# Side-chain changes in a minibinder against a Nocardia DUF3168 protein

The target was a DUF3168 domain-containing protein from Nocardia.

Target sequence: MPRYPNVHEVLIALLSPIASTVKARRPAQPLPYNVVRRIGGNEDGITDRPVVRVDTYAATDERAEQLKEACRQRITESGGTLVGTILIDFAHEVSGGMDALASEPSDHRQSAVYQMSFRAS

Starting binder sequence: NNFSYSSLKKKYSRRRKLRQAYEELRRAKKNYRKRFRRLKKEGNLEELELIREYFRSYIRDFKKRLRLILQ

Backbone model:
Amino acid sequence: MPRYPNVHEVLIALLSPIASTVKARRPAQPLPYNVVRRIGGNEDGITDRPVVRVDTYAATDERAEQLKEACRQRITESGGTLVGTILIDFAHEVSGGMDALASEPSDHRQSAVYQMSFRAS
Amino acid sequence: NNFSYSSLKKKYSRRRKLRQAYEELRRAKKNYRKRFRRLKKEGNLEELELIREYFRSYIRDFKKRLRLILQ
């Protein structure tokens, strides 16, 4: 039975140099931070192809966009690299960021969707 | 058989899966070549051989995927 990497663990490790990265938004989470969630994707017995959403929160729109762009570059350039012992076969942006106001006026959010690819170990 | 709707849907699905598999191979080749060139330039021979082995295993897995699609 194939075992695939946990994409949340990969993204937390990959994005932590940019900002705090977590799987779920917590009350009073200090800005800035990323929230990563697997929102889809499938596996075919050889390869898992998770579709993931990365939400970046910051104190200003400009800062959120800067951090989102840094995350985008780091994710899209991660193909063929190792994160710990996990090889990323490819990673690409599925949907560009959609600006959405956070539920609080002081919190600005930038979202983007990526697809990554991992083979079983 | 001949022209049943289910037979046509199966052929259409297989063509789509093949197209996706080859597109992914193209992306993986690009990424592995980029990494290979960087590691060679940096003289990191240990990781170079590791990436080379990962690419070989990708090709083996790609062949398995083709067999699954074409069965």

All structures and binding outcomes described here were computed predictions, and none was measured experimentally.

## 1. R65S and L68H

In the binder's second helix, Arg65 formed a salt bridge with target Asp44, hydrogen-bonded to Thr47 and lay near the like-charged Arg49, while binder Leu68 rested against target Ile46. The predicted effect of R65S with L68H was to weaken binding, so the starting design remained the running best. The variant could not be placed reliably on the target. Losing a nonpolar partner for Ile46 may have contributed, but the two changes were not separated.

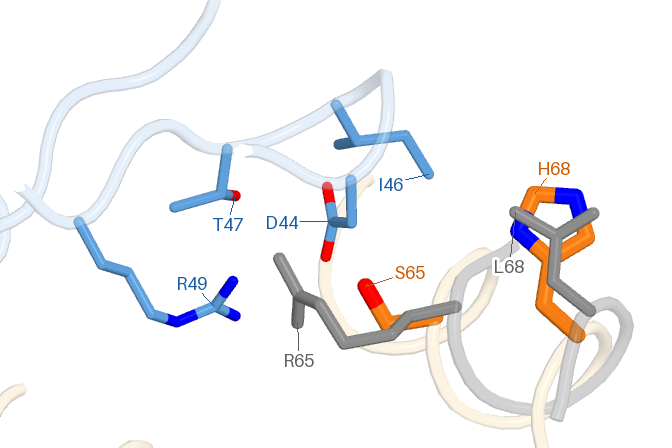
R65S and L68H beside target Asp44, Ile46, Thr47 and Arg49, with old side chains gray, new ones orange and target residues blue. Dashes in these pictures mark polar contacts in a single prediction; the discussion ignores those that don't recur across predictions.

## 2. A28E and R35A

In the binder's first helix, Ala28 grazed target Asp89, and Arg35 lay against target Gly80 and Thr81. The A28E, R35A variant was predicted to be less able to bind and was dropped. Its position on the target was uncertain. The new glutamate might have been repelled by Asp89, or alanine might have been too short to reach Gly80 and Thr81.

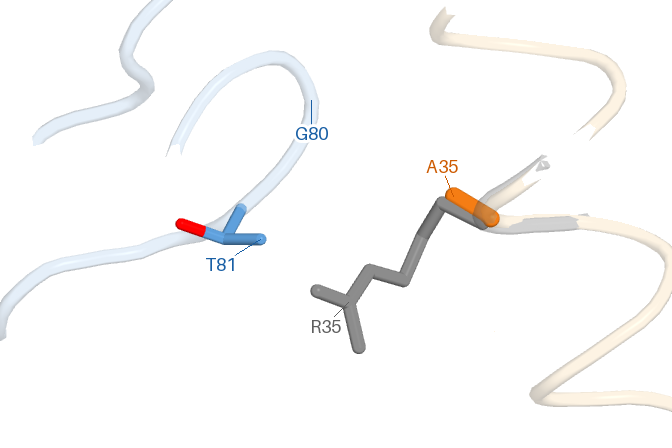
R35A with target Gly80 and Thr81, the variant superimposed on the earlier design's pose.

## 3. N2Y

Asn2, at the binder's amino terminus, made no consistent contact with the target. N2Y was predicted to preserve affinity and was not adopted. Tyrosine found no steady partner either, suggesting that this position lay outside the interface.

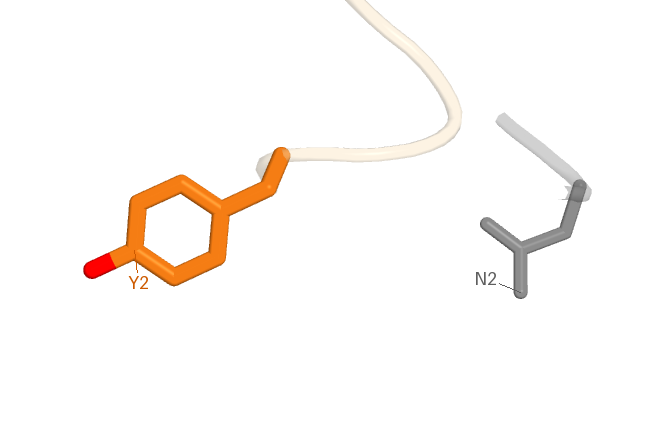
N2Y, with the old binder superimposed on the new pose and no target residue near enough to draw.

## 4. R35Q and E47D

Binder Arg35 leaned on target Gly80 and Thr81, whereas Glu47, in the second helix, only brushed target Leu82. With R35Q and E47D, the binder was expected to grip the target less well, and neither change was kept. No dependable binding arrangement emerged. Both variants lacking Arg35 had now fared worse, hinting that its long, charged side chain mattered, although each carried a second change.

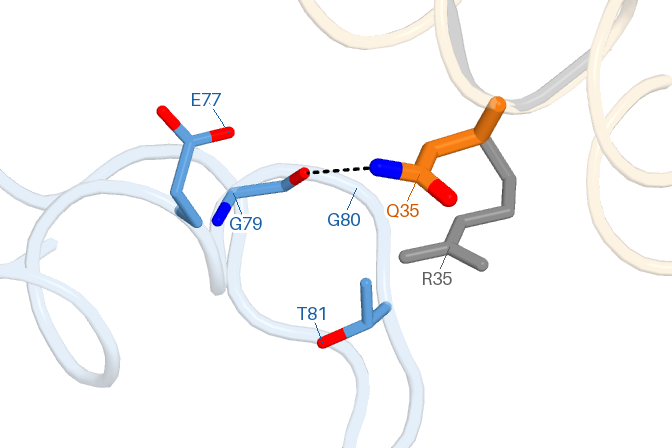
R35Q beside target Glu77, Gly79, Gly80 and Thr81.

## 5. K64R and R65T

Binder Lys64 contacted target Ile46, and its neighbour Arg65 bonded to target Asp44 and Thr47 while sitting close to Arg49. Applied together, K64R and R65T were predicted to benefit binding, and this variant became the running best. Arg64 kept the contact with Ile46, while Thr65 only skimmed Asp44 and Ile46. The salt bridge from position 65 was therefore dispensable in this setting. Relief of repulsion from target Arg49, or a better fit of arginine over Ile46, could have explained the gain, but neither change could be credited alone.

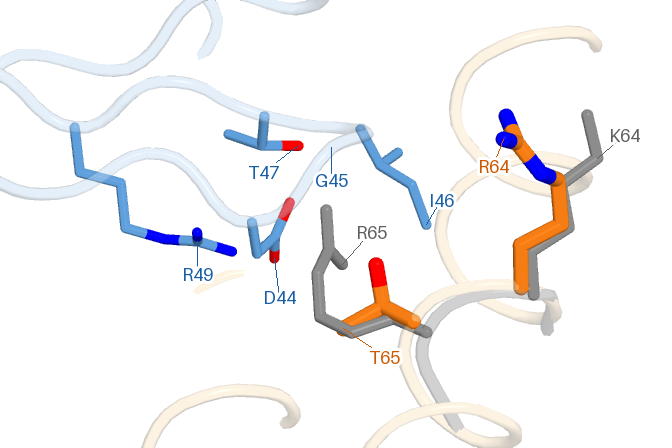
K64R and R65T with target Asp44, Gly45, Ile46, Thr47 and Arg49.

## 6. L68F

Leu68, near the end of the binder's second helix, sat against target Ile46. When L68F was introduced, predicted binding weakened sharply, and the change was discarded. The variant had no well-defined position on the target. Since phenylalanine is also hydrophobic, the difficulty probably lay in the size or shape of its rigid ring.

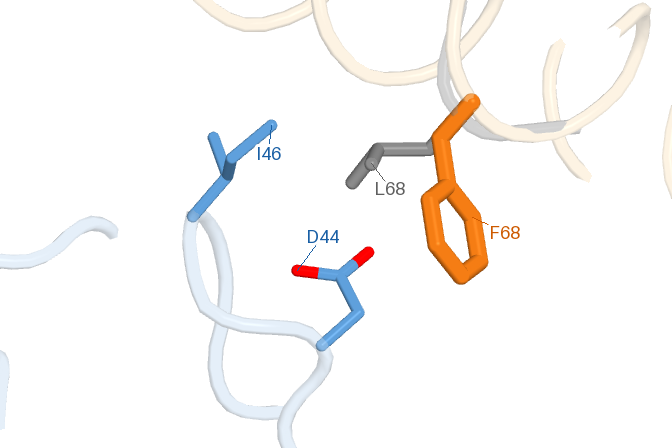
L68F near target Asp44 and Ile46, the variant overlaid on the earlier design's pose.

## 7. E24A

Glu24, in the binder's first helix, lay against target Arg49 and Phe90 and formed a salt bridge with the arginine. The computed effect of E24A was to weaken binding greatly, so glutamate stayed. No reliable complex was obtained. Alanine has neither the charge nor the reach to pair with Arg49, which plausibly accounted for the loss.

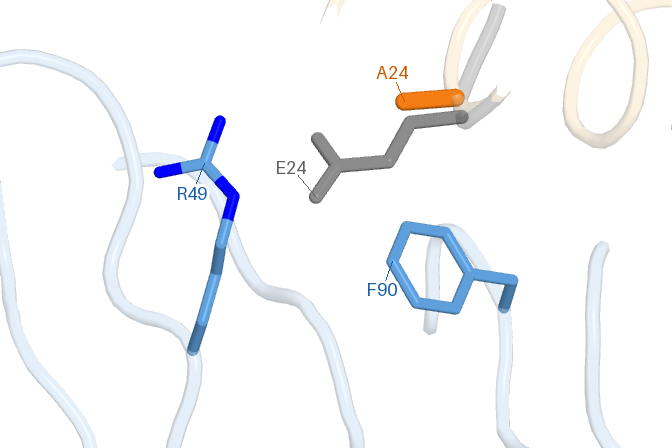
E24A with target Arg49 and Phe90, the variant overlaid on the earlier design's pose.

## 8. L50I

Leu50, in the binder's second helix, made a nonpolar contact with target Leu82. The L50I variant was predicted to be about as able to bind as the running best, which was retained. Isoleucine touched Leu82 only lightly, and binder Asn31 lost its hydrogen bond to the backbone of target Asp89. Neither interaction appeared to be decisive.

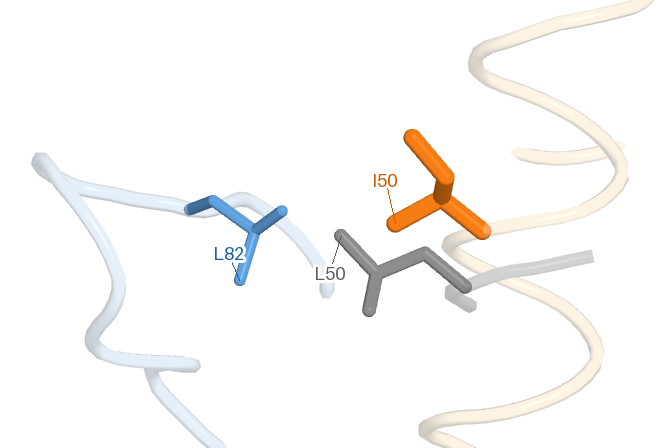
L50I beside target Leu82.

## 9. E47F

In the running best, binder Glu47 had no persistent target contact. E47F was predicted to lower affinity and was not carried forward. The phenylalanine made only a glancing contact with target Leu82, and the contacts did not explain the decline.

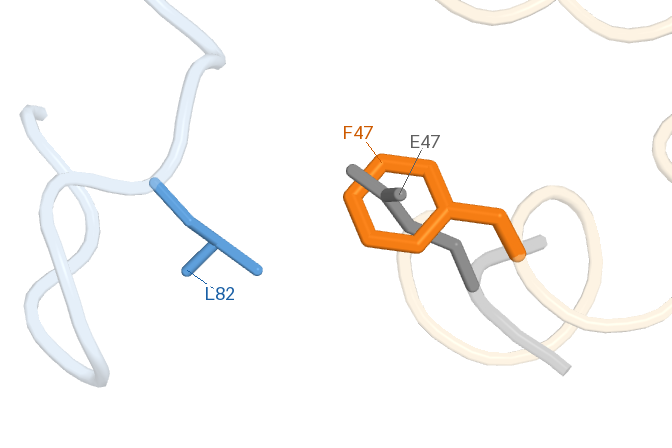
E47F beside target Leu82.

## 10. R64G

Binder Arg64, acquired in trial 5, lay across target Ile46. With R64G, the modelled binder gripped the target far worse, and arginine was retained. The variant could not be positioned with confidence. Lysine and arginine both offer a long aliphatic stem to an isoleucine, whereas glycine offers no side chain and may also have loosened the helix.

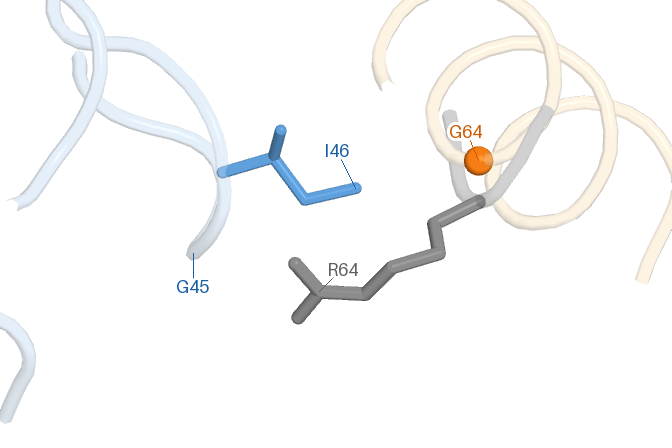
R64G with target Gly45 and Ile46.

## 11. E24W

This trial returned to binder Glu24, which paired with target Arg49 and touched Phe90. E24W was predicted to be highly detrimental to binding and was set aside. Its binding geometry was unresolved. Tryptophan can in principle stack with arginine or phenylalanine, but here its bulk seemed no substitute for a negative charge.

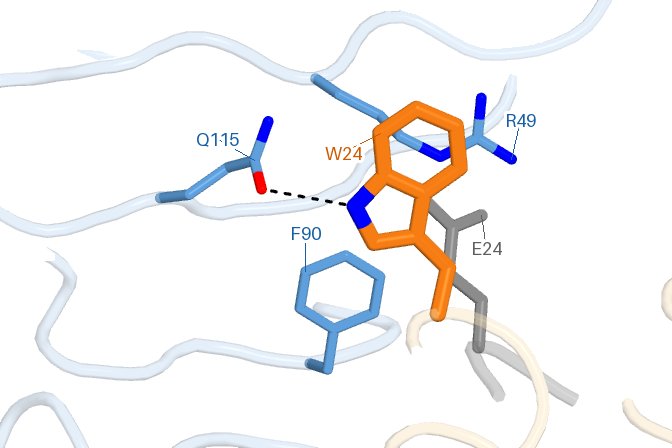
E24W among target Arg49, Phe90 and Gln115.

## 12. E24D

E24D shortened by one methylene group the binder side chain that met target Arg49 and Phe90. Once it was introduced, predicted binding improved greatly, giving a new running best. Asp24 preserved both contacts and the salt bridge. Elsewhere, binder Gln20, Asn31 and Tyr32 gained contacts with target Arg49, Phe90 and Gly80, respectively. Binder Leu50 and Ile51 left target Leu82, and Asn31 lost its hydrogen bond to the backbone of target Asp89. The shorter acid may have drawn the first helix closer to the target, outweighing these losses.

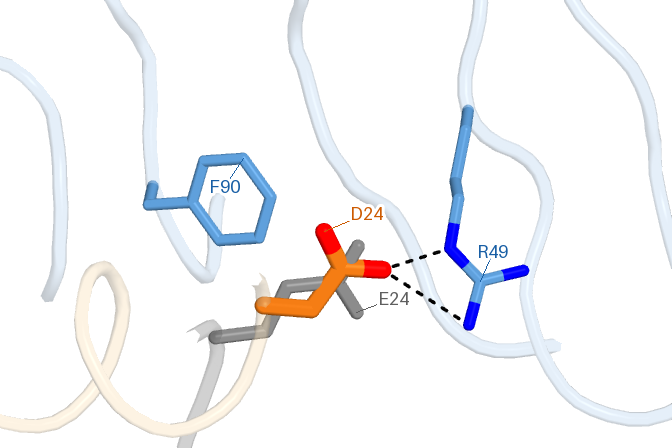
E24D with target Arg49 and Phe90.

## 13. D24N

Binder Asp24 now held the salt bridge to target Arg49 and adjoined Phe90. What D24N did to predicted binding was to weaken it severely, and aspartate was kept. No trustworthy placement was found. Because asparagine is nearly the same size as aspartate but neutral, this was the clearest indication that the position needed a charge to complement Arg49.

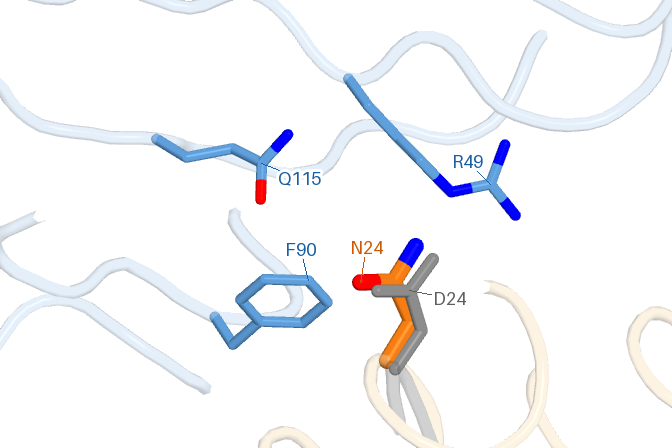
D24N near target Arg49, Phe90 and Gln115, the variant superimposed on the earlier design's pose.

## 14. D24L and Y58K

Binder Asp24 engaged target Arg49 and Phe90, while Tyr58, in the second helix, rested on target Asp89 and Arg119. The D24L, Y58K variant was predicted to be much less able to bind and was rejected. It settled into no clear orientation. Removing the acid may have sufficed, as in earlier trials, so any cost of placing lysine near Arg119 remained unknown.

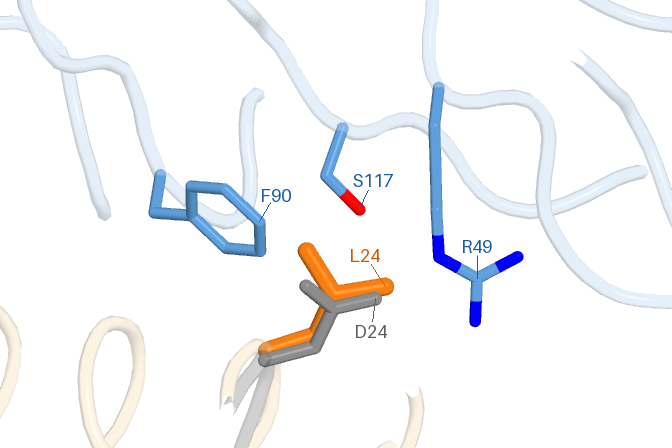
D24L near target Arg49, Phe90 and Ser117, the variant superimposed on the earlier design's pose.

## 15. R27M and Y54F

Binder Arg27, in the first helix, lay against target Phe90 and His92 and hydrogen-bonded to the histidine. Tyr54, in the second, covered target Leu82 and Leu87. R27M with Y54F was predicted to lower affinity markedly, leaving the running best unchanged.

The binder shifted on the target. Met27 still touched both rings without the hydrogen bond, while Phe54 kept Leu82 but exchanged Leu87 for target Gly80 and Thr81. Binder Asp24 no longer nestled against target Arg49, nor binder Tyr32 against target Gly80 and Asp89. Binder Asn31 and Lys34 gained hydrogen bonds to the target's Gly79 backbone and Thr76, respectively, but Lys34 also approached the like-charged target Arg72. The shift probably cost more than it returned, though it could not be assigned to either change.

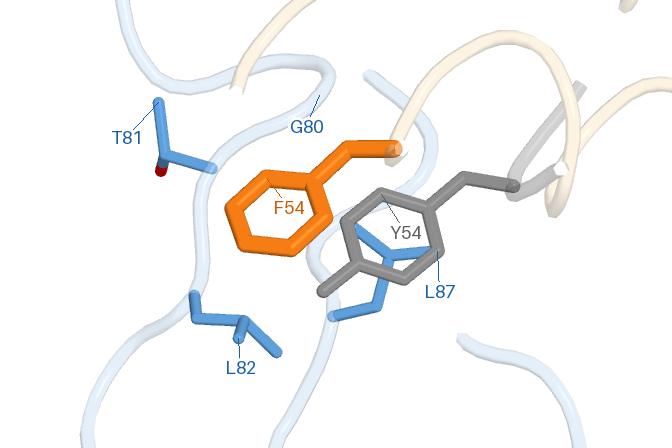
Y54F with target Gly80, Thr81, Leu82 and Leu87.

## 16. N31L

Asn31, in the binder's first helix, fitted against target Gly79 and Phe90. With N31L, the binder was expected to hold the target far more weakly, and the change was abandoned. The complex was too uncertain to yield contacts. A small amide able to hydrogen-bond to the target's backbone may have suited this site better than a bulkier, nonpolar leucine.

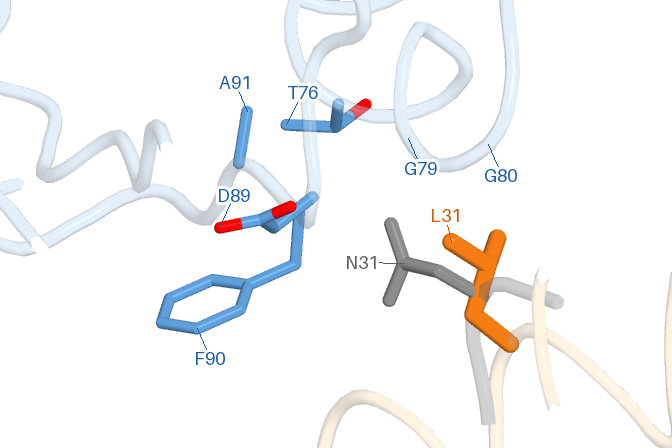
N31L among target Thr76, Gly79, Gly80, Asp89, Phe90 and Ala91.

## 17. Y32P

Binder Tyr32 touched target Gly80 and Asp89 and hydrogen-bonded to the latter. Y32P was predicted to be strongly detrimental to binding, so tyrosine remained. No convincing bound arrangement resulted. Proline removed the ring and its hydroxyl and probably distorted the first helix, and either effect could have been responsible.

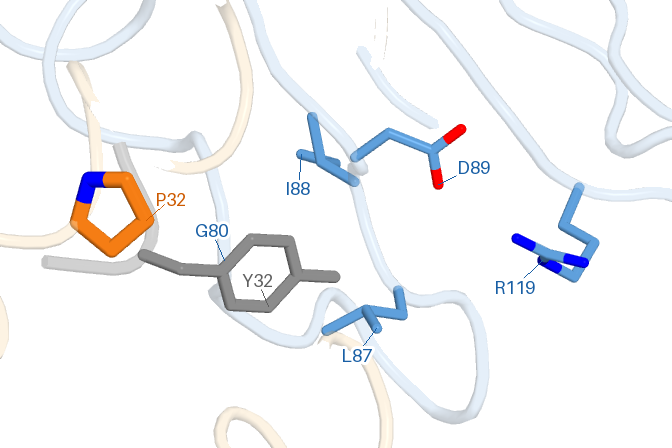
Y32P with target Gly80, Leu87, Ile88, Asp89 and Arg119.

## 18. R27Y

Binder Arg27 contacted target Phe90 and His92, with a hydrogen bond to His92. When R27Y was introduced, computed binding improved, and the variant became the running best. Tyr27 kept both contacts without the hydrogen bond. Its ring may have matched these two aromatic side chains better than arginine did.

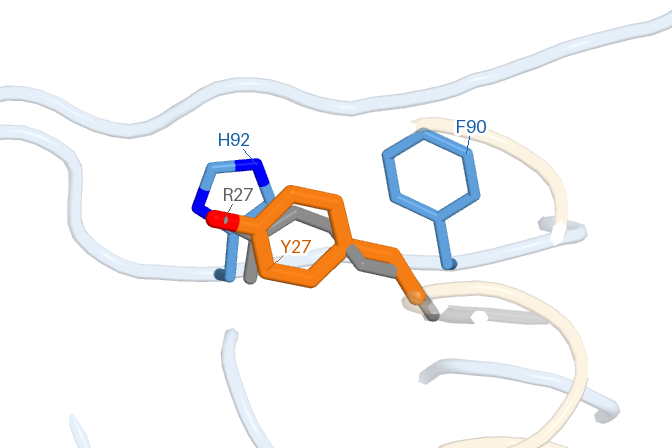
R27Y with target Phe90 and His92.

## The final design and the target's preferences

The best design overall carried E24D, R27Y, K64R and R65T and was predicted to bind far better than the starting design, with a confidently modelled interface.

Final binder sequence: NNFSYSSLKKKYSRRRKLRQAYEDLRYAKKNYRKRFRRLKKEGNLEELELIREYFRSYIRDFKRTLRLILQ

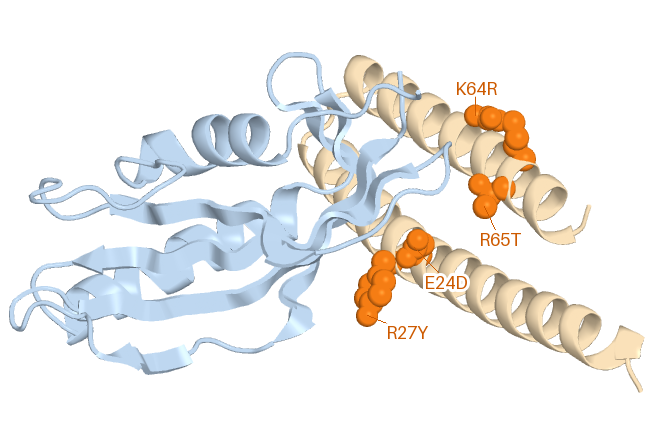
The whole final complex, with the target pale blue, the binder pale orange and side chains differing from the start shown as orange spheres.

In the binder's first helix, the predictions favored an acid at position 24 facing target Arg49, with aspartate well ahead of glutamate. They also favored tyrosine at 27 against target Phe90 and His92, asparagine at 31, which ultimately hydrogen-bonded to the backbone of target Ala91, and tyrosine at 32 bonding to target Asp89. Support for binder Arg35, beside target Thr81, came only from paired changes.

In the second helix, they favored a long side chain at 64 and leucine at 68 over target Ile46, with threonine at 65 supported only alongside Arg64. Binder Tyr54, Ser57, Tyr58 and Asp61 surrounded target Arg119, with Asp61 supplying a salt bridge, although none was varied alone.

The predictions argued against neutral residues at binder position 24, leucine at 31, proline at 32, glycine at 64 and phenylalanine at 47 or 68, while the changes tried at 2 and 50 made little difference.